Biochemist: Which surface of adenylate kinase does this minibinder cover? Here are the sequences.

Target: MLNVILFGPPGAGKGTQSERLIEKYGLCHISTGDLFRWHTKNDTELGKRVKEIINSGQLVSDDITIAMLKHEVEKNPEANGFLFDGFPRTVDQAKALDALMESMNTSIHAVIELKVTEDEVRQRIAKRKQLENRADDASDKLDRRIGEYFNKTVHVLPFYEEQGRLSTVNGIGDIETIFADIDKTVSALEV

Starting binder: MTPAELLEKLDQGPEAKEDEYYYLKDKFKEMRAAGDDSELARRIRAFLQAIEIMHPEWAGGSR

Predicted complex (target, then binder):
Amino acid sequence: MLNVILFGPPGAGKGTQSERLIEKYGLCHISTGDLFRWHTKNDTELGKRVKEIINSGQLVSDDITIAMLKHEVEKNPEANGFLFDGFPRTVDQAKALDALMESMNTSIHAVIELKVTEDEVRQRIAKRKQLENRADDASDKLDRRIGEYFNKTVHVLPFYEEQGRLSTVNGIGDIETIFADIDKTVSALEV
Amino acid sequence: MTPAELLEKLDQGPEAKEDEYYYLKDKFKEMRAAGDDSELARRIRAFLQAIEIMHPEWAGGSR
Repeated sequence: MLNVILFGPPGAGKGTQSERLIEKYGLCHISTGDLFRWHTKNDTELGKRVKEIINSGQLVSDDITIAMLKHEVEKNPEANGFLFDGFPRTVDQAKALDALMESMNTSIHAVIELKVTEDEVRQRIAKRKQLENRADDASDKLDRRIGEYFNKTVHVLPFYEEQGRLSTVNGIGDIETIFADIDKTVSALEV
Repeated sequence: MTPAELLEKLDQGPEAKEDEYYYLKDKFKEMRAAGDDSELARRIRAFLQAIEIMHPEWAGGSR
């Protein structure tokens, strides 16, 4: 069983690289956004609890997200492994995911950072804006996403680095070169 | 549109749009700075978190 997480700022091509890993290794994609929407839309027991929590002005605990992840993992016993998307985004969430994997006699095997500096991402946005002649409103949304990554999500990476599970890949280059670097790590794993 | 009106709209089922998320986030930040601990502020916080769970790409995820 191969369990992986990709990290990267907006515009790093994480989605494309994830699709390639999923295809090559037969992974099950687990998206917390999709699961959350599915449970609330279909009024599952978890979805009803989430709606009540939100409507009362309370925060959804990580325990609820972990329950959704656990259910999805259990539904896919024939998967060669999982690619987690949208979770974790905090160290506490990363610890909770580790505990879930351990309870299933597995672990997170590889955490891969698509390394692009904040300046490089902003340069790509400025260049694309010039070439596409886009309105400032669209660039404001992308700027907000970049800020969220570099101010918050990127701070999860040291947790995995301390475990020896983090591999950093240069996020600048063509899709094939970046994937080859990612797969250098993944193909070396004995899982 | 006020934050209360937007929450009422979103409560009726439409998925939040990305600009609506940032609008609420900015308004919540202003309310926190003003010491506003109202029921509205608490509901905005809960909606922001729910949106972030549904759309991690808006909150520092990439996708």

Structural biologist: The binder's third helix lies on a largely nonpolar target patch around Phe36, Ile54, Leu59 and Val60. Its second helix meets the charged target helix bearing Lys141, Arg144, Arg145 and Glu148, and its tail reaches target Lys14 and Asp85. Every structure and binding effect we discuss is computed, not measured.

Biochemist: Each round mutates the best binder so far, the parent sequence. First come Gln49 to Met and Glu57 to Ala. Gln49 touches target Leu59 and hydrogen-bonds to the Val60 backbone, while Glu57 grazes target Arg145. Do they help or hurt?

Structural biologist: They are predicted to hurt badly, and no reliable pose emerges. Methionine's side chain cannot replace that hydrogen bond, which may matter, but the two mutations aren't separated.

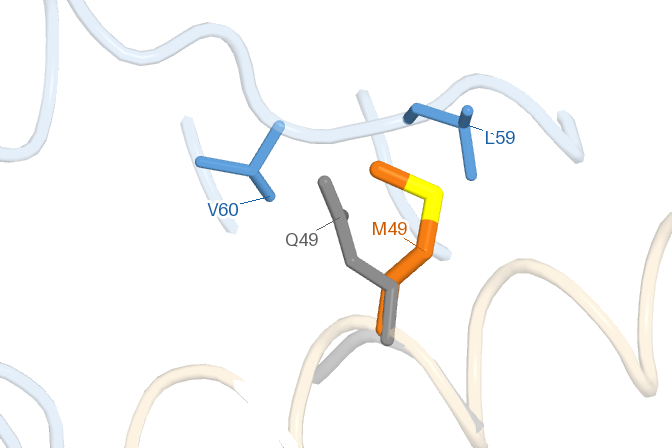
Gln49 to Met, overlaid on the parent pose by target Leu59 and Val60, with the old side chain gray, the new orange and target residues blue. Each close-up shows one of several predicted models, with close polar atoms joined by dashes; the text goes by what most predictions agree on, which may be fewer bonds.

Biochemist: Do Glu15 to Asp and Trp58 to Phe hurt binding? Both sit in loops, Glu15 skimming target Arg37, and Trp58 target Arg145 and Glu148.

Structural biologist: No, they help in the prediction, and both enter the parent sequence. Asp15 rests against target Arg37 and binder Phe47 meets target Asn55, although the tail loses bonds to target Lys14 and Asp85. The smaller side chains may let the binder settle more comfortably.

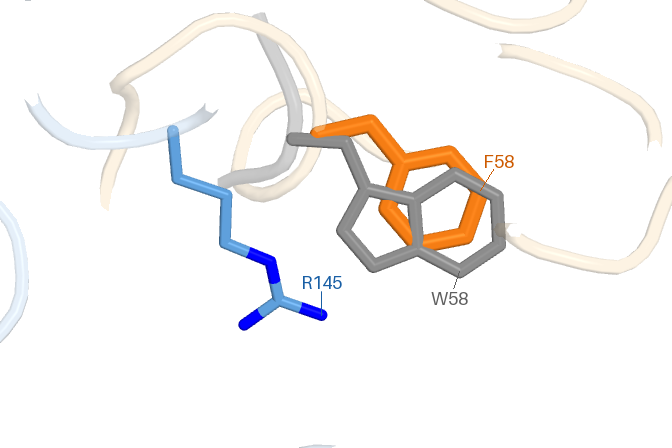
Trp58 to Phe beside target Arg145.

Biochemist: Take Arg45 to Trp and Phe58 to Tyr. Arg45 lies against target Leu59, and Phe58 brushes target Arg145 and Glu148. These would impair recognition. True?

Structural biologist: True, modelled recognition suffers. Trp45 still meets Leu59 and Tyr58 stays marginal, but binder Gln49 loses its hold on target Val60. Perhaps the bulky indole disturbs its neighbour one helical turn away.

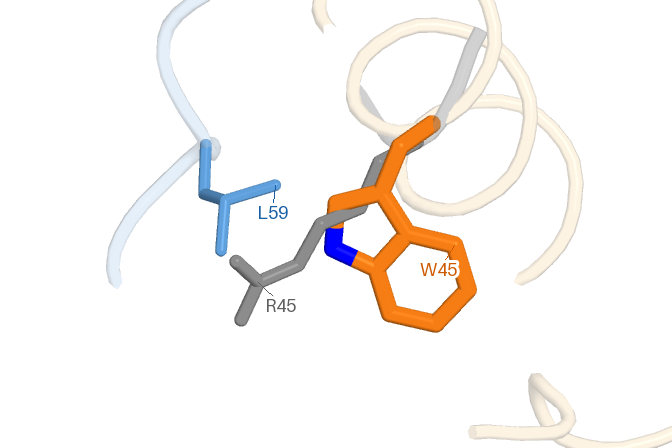
Arg45 to Trp beside target Leu59.

Biochemist: Should Pro14 to Val, Glu18 to Gln and Ala59 to Arg bind worse than the parent sequence? Pro14 touches target Ile54, Glu18 pairs with target Arg145, and Ala59 makes only glancing contacts.

Structural biologist: No, predicted binding is about the same, so the parent sequence stays. The pose shifts, with Val14 meeting target Thr40 and Lys51 and Gln18 hydrogen-bonding to target Lys141. Arg59 pairs with target Glu148, but nearby positive charges and lost salt bridges to target Arg144 and Arg145 may cancel the gains.

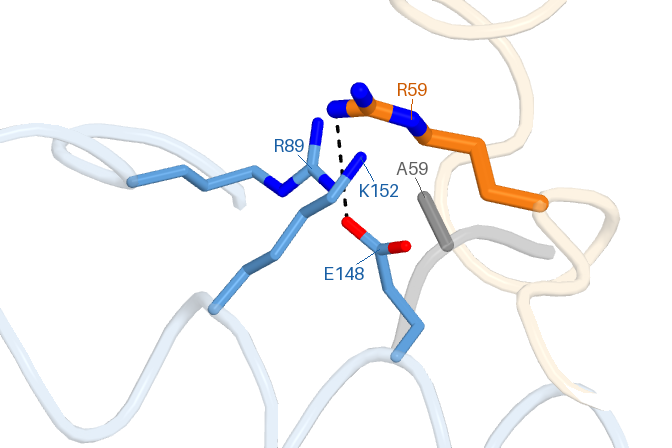
Ala59 to Arg among target Arg89, Glu148 and Lys152.

Biochemist: Do Glu20 to Tyr and Gly61 to Asp weaken binding? Glu20 has no lasting target contact, and Gly61, in the tail, just reaches target Lys14.

Structural biologist: No, they greatly strengthen predicted binding, and both are kept. Asp61 forms a salt bridge with Lys14 and hydrogen-bonds to the target's Gly86 backbone, plausibly outweighing repulsion from target Asp85. Binder Thr2 and Pro3 also engage target Asn55 and Ile54. Tyr20 finds no steady partner, though it could contribute indirectly.

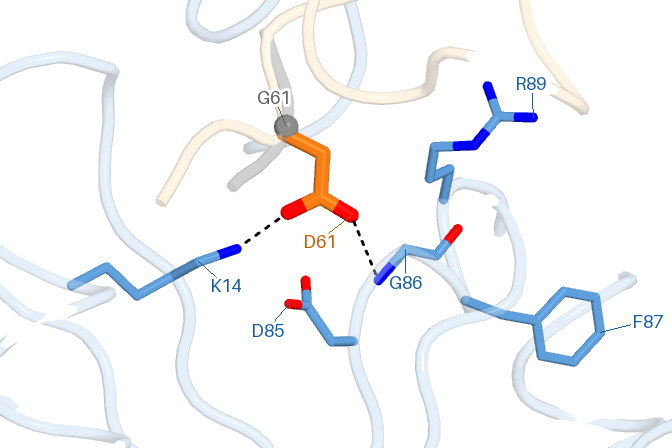
Gly61 to Asp near target Lys14, Asp85 and Gly86.

Biochemist: Binder Thr2 hydrogen-bonds to target Asn55, and binder Asp19 pairs with target Lys141. With Thr2 to Tyr and Asp19 to Gly, is binding tightened or loosened?

Structural biologist: Loosened, by the look of the prediction. Tyr2 touches Asn55 without the hydrogen bond, and the salt bridge disappears. The missing Asn55 bond or glycine's poor fit to a helix could be responsible.

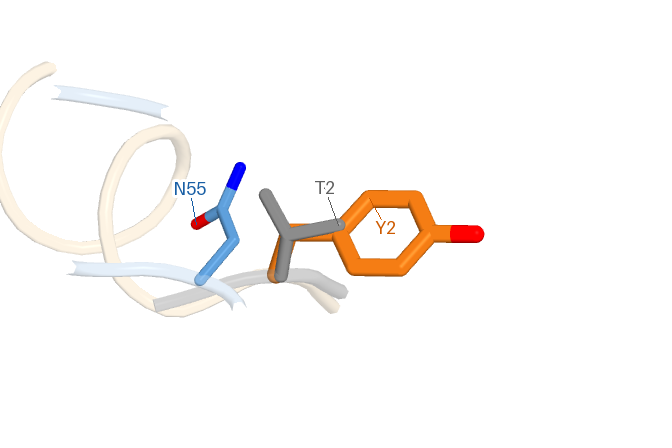
Thr2 to Tyr beside target Asn55.

Biochemist: Do Asp19 to Glu and Ser62 to Asp help or hurt? Asp19 has that same salt bridge, while Ser62 touches target Pro10 and bonds through its backbone to target Lys14.

Structural biologist: Neither, as computed, and they aren't kept. Those contacts survive, which probably explains it. Binder Asp62 adds a hydrogen bond to the target's Gly11 backbone, while Glu19 approaches the like charge of target Asp137.

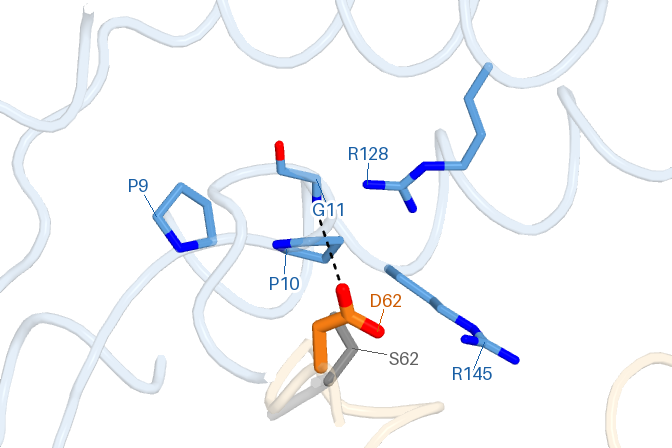
Ser62 to Asp near target Pro9, Pro10 and Gly11.

Biochemist: Do Asp15 to Leu and Glu52 to Asp hurt binding? Asp15 now leans on target Lys141, and Glu52 grazes target Arg89.

Structural biologist: Yes, predicted binding falls sharply. Asp52 gains a salt bridge to Arg89, but Leu15 loses steady contact, and the binder's N-terminus gives up contacts with target Ile54 and Asn55. Leucine may be ill suited to a loop facing lysine.

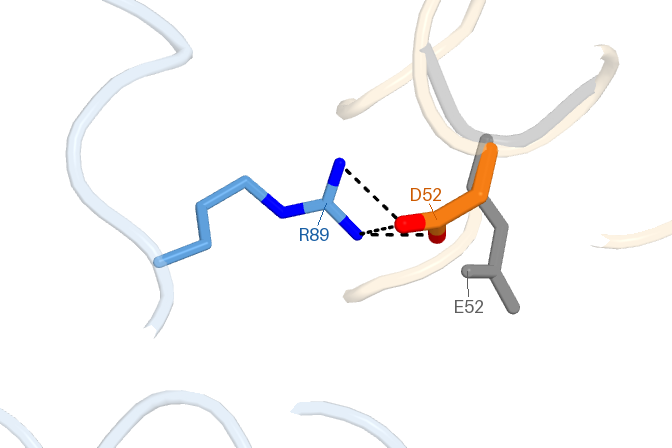
Glu52 to Asp beside target Arg89.

Biochemist: This round has Met54 to Gln, Ala59 to Pro and Arg63 to Lys. Met54 lies against target Arg37 and Thr40, the Ala59 backbone bonds to target Thr153, and Arg63 pairs with target Asp85. Recognition would be impaired. True?

Structural biologist: True, severely so in the prediction, with no trustworthy pose to inspect. Glutamine is less hydrophobic, proline restricts the backbone and lysine offers fewer hydrogen bonds, so any of them might contribute.

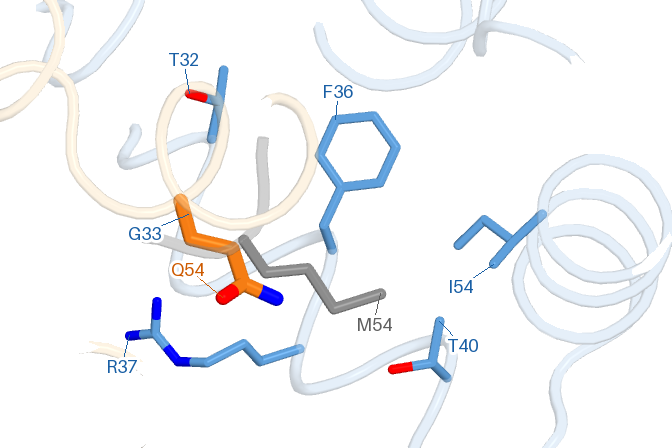
Met54 to Gln, overlaid on the parent pose near target Phe36, Arg37 and Thr40.

Biochemist: Should Arg45 to Glu with His55 to Val bind worse? The original residues rest on target Leu59 and Arg37, respectively.

Structural biologist: Yes, it is expected to bind far worse than the parent sequence. Both contacts become faint, and the N-terminus loses contacts with target Lys51, Ile54 and Asn55. The shorter replacements may cover too little surface.

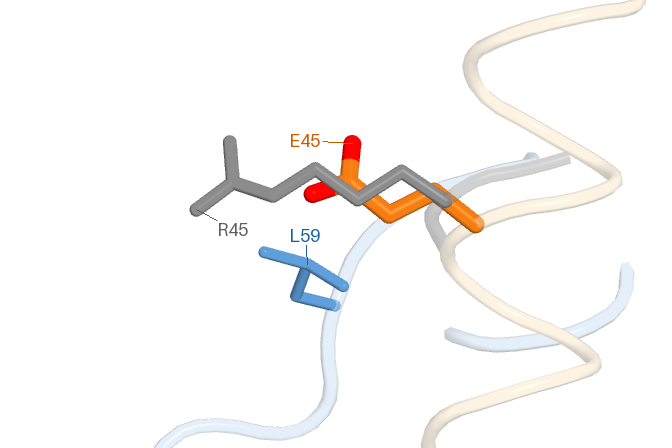
Arg45 to Glu beside target Leu59.

Biochemist: Do Ala4 to Leu and Gln49 to Tyr weaken binding? Ala4, in the first helix, contacts target Lys51 and Asn55, and Gln49 bonds to the target's Val60 backbone.

Structural biologist: Yes, modelled binding is much weaker. Leu4 keeps alanine's contacts, whereas Tyr49 trades the backbone bond for hydrogen bonds to target Asp62 and Gln93. Together with the first round, that suggests glutamine's amide suits this site particularly well.

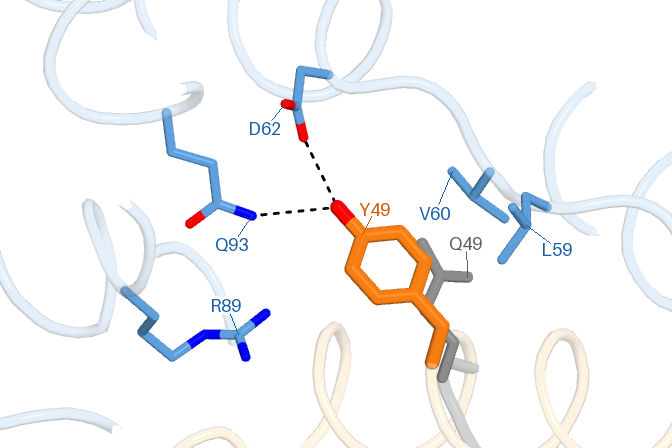
Gln49 to Tyr among target Leu59, Val60, Asp62 and Gln93.

Biochemist: With Arg43 to Pro and Glu57 to Arg, is binding tightened or loosened? Arg43 skims target Asn55 through Gly57, and Glu57 now lies against target Arg145.

Structural biologist: Greatly loosened, going by the prediction. Arg57 puts a positive charge beside Arg145, and Pro43 sits within the third helix. Repulsion and helix distortion are both plausible causes.

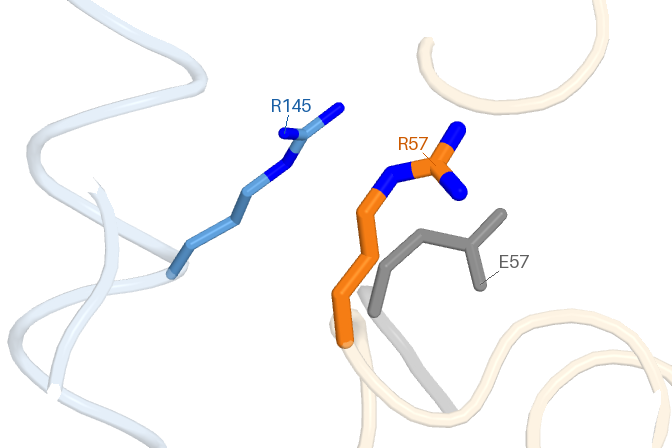
Glu57 to Arg beside target Arg145.

Biochemist: Do Ala46 to Tyr and Pro56 to Tyr help or hurt? Ala46 nestles against target Gly57 and Gln58, and Pro56 against target Gly33 and Gly86.

Structural biologist: They hurt predicted binding. Tyr46 reaches target Leu59 and Tyr56 hydrogen-bonds to target Ser31 and Asp85, but binder Thr2, Leu7 and Gln49 each lose a contact. Large rings may prevent a close approach to these glycine-lined surfaces.

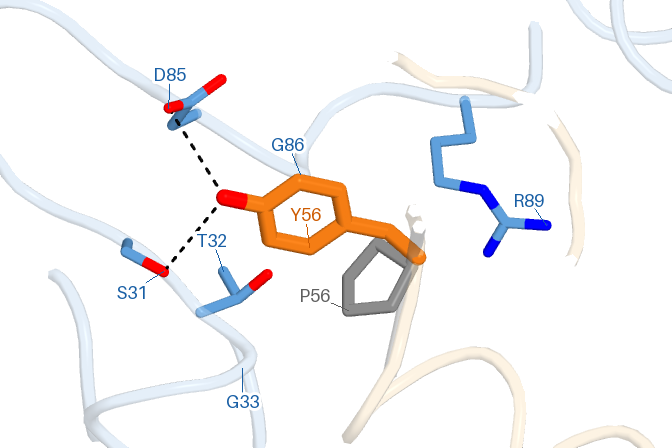
Pro56 to Tyr near target Ser31, Gly33, Asp85 and Gly86.

Biochemist: Do Lys25 to Asn and Gly60 to Lys hurt binding? Lys25 forms a salt bridge with target Glu148, and Gly60 lightly touches target Pro10, Arg145 and their surroundings.

Structural biologist: Yes, the computed loss is large. The binder takes a different pose, in which neither new residue holds a target contact. Losing the charge pair, or glycine's flexibility in the tail, could explain it.

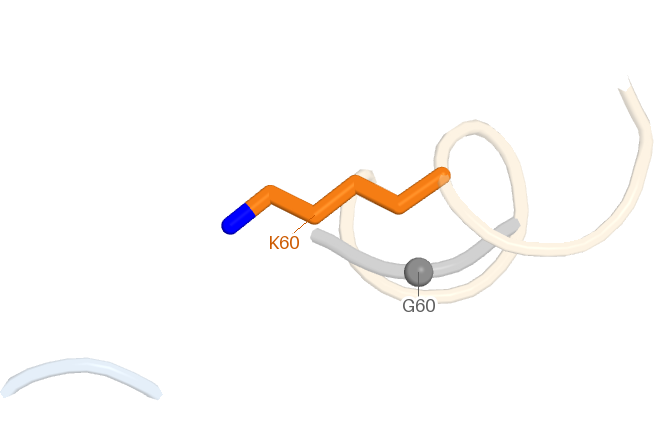
Gly60 to Lys, with the parent binder overlaid on the new pose and no target residue near enough to draw.

Biochemist: Consider Ala4 to Phe, Asp19 to Arg and Tyr22 to Phe. On the target, Ala4 meets Lys51 and Asn55, Asp19 pairs with Lys141, and Tyr22 touches Arg144. These would impair recognition. True?

Structural biologist: Not true; predicted recognition improves, and all three join the parent sequence. Phe4 additionally reaches target Thr40 and Ile54, and Phe22 adds target Glu148. Arg19 has no steady partner, but binder Asp15 takes over the Lys141 salt bridge. Broader packing is a likely reason, though no mutation is isolated.

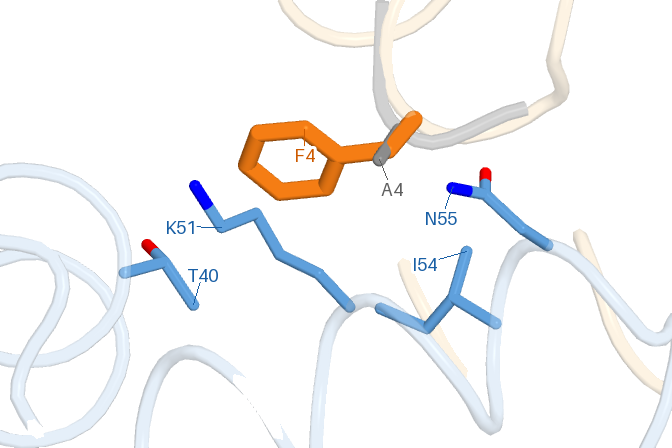
Ala4 to Phe among target Thr40, Lys51, Ile54 and Asn55.

Biochemist: Should Ala46 to Met with Arg63 to Gln bind worse than this parent sequence? Ala46 still faces target Gly57 and Gln58, and Arg63 pairs with target Asp34 and Asp85.

Structural biologist: Yes, far worse in the prediction. Met46 adds contact with target Leu59, but neutral Gln63 forfeits both salt bridges. That loss may be the cause, or the extra bulk at binder position 46.

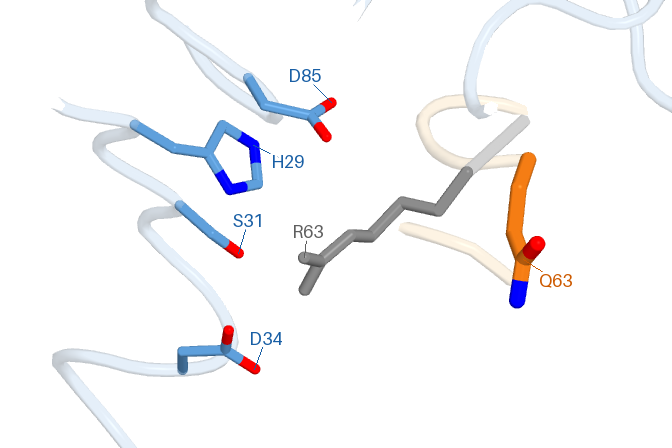
Arg63 to Gln with target His29, Ser31, Asp34 and Asp85.

Biochemist: Do Ala46 to Lys and Glu52 to Asp weaken binding? Ala46 has the same neighbours, and Glu52 now pairs with target Lys152.

Structural biologist: Yes, predicted binding drops steeply, and no dependable pose remains. Lysine may crowd the site and aspartate may fall short of Lys152, but there are no contacts to confirm either.

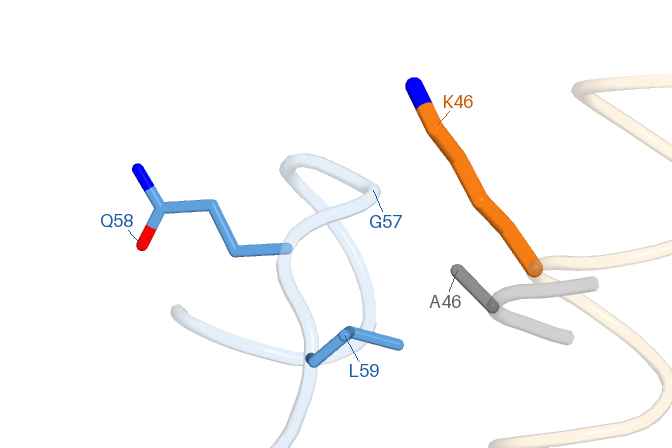
Ala46 to Lys by target Gly57, Gln58 and Leu59.

Biochemist: With Met54 to Arg and Ser62 to Asp, is binding tightened or loosened? Met54 lies on target Phe36 and Arg37, while Ser62 contacts target Gly8, Pro10 and Lys14.

Structural biologist: Much loosened, as modelled. Arg54 leaves methionine's site and ends up beside the like charge of target Lys41, while binder Asp62 loses the Gly8 hydrogen bond. Since Ser62 to Asp appears in an earlier neutral round, the arginine is the likelier cause.

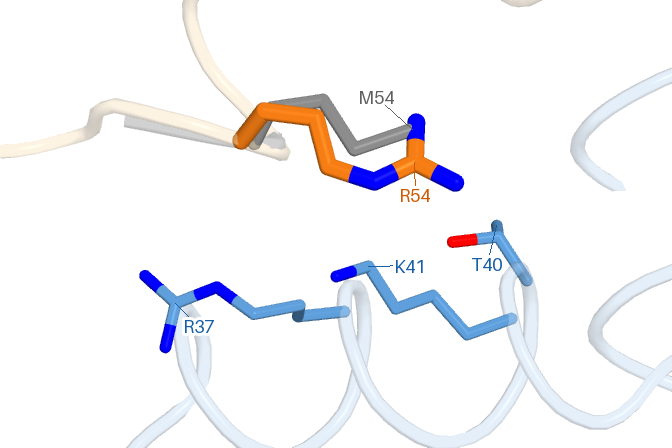
Met54 to Arg near target Arg37, Thr40 and Lys41, with the parent binder overlaid on the new pose.

Biochemist: Which design comes out best overall?

Structural biologist: The one carrying Ala4 to Phe, Glu15 to Asp, Asp19 to Arg, Glu20 to Tyr, Tyr22 to Phe, Trp58 to Phe and Gly61 to Asp. It is predicted to bind far better than the starting binder, with a confidently modelled interface.

Final binder: MTPFELLEKLDQGPDAKERYYFYLKDKFKEMRAAGDDSELARRIRAFLQAIEIMHPEFAGDSR

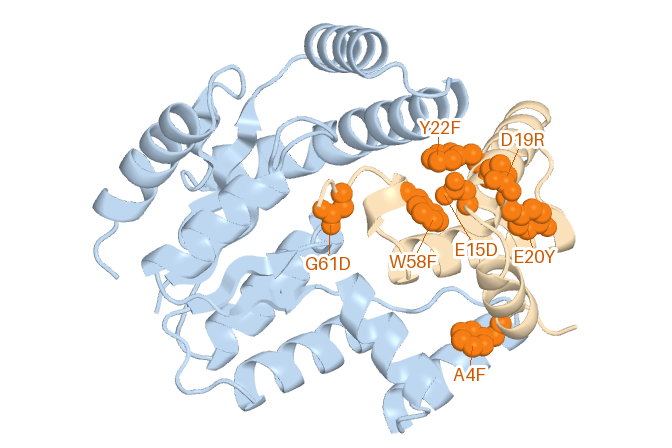
The final complex, with the target pale blue, the binder pale orange and side chains that differ from the start as orange spheres.

Biochemist: So what does this target want from a binder?

Structural biologist: The mutations come in groups, so individual preferences are inferences. The predictions favor nonpolar cover around target Phe36 and Ile54, supplied by binder Phe4, Ile53 and Met54, with binder Arg45 lying along target Leu59. They favor hydrogen bonds from binder Thr2 to target Asn55 and from binder Gln49 to the target's Val60 backbone.

They also favor complementary charges: binder Asp15, Glu18, Asp26, Glu52 and Asp61 opposite target Lys141, Arg145, Arg144, Lys152 and Lys14, respectively, binder Lys25 opposite target Glu148, and binder Arg63 by target Asp34 and Asp85. They disfavor bulk at binder positions 46 and 56, which face target glycines, proline or glycine introduced into the helices, and positive charge at binder positions 54 and 57, where the target is already basic.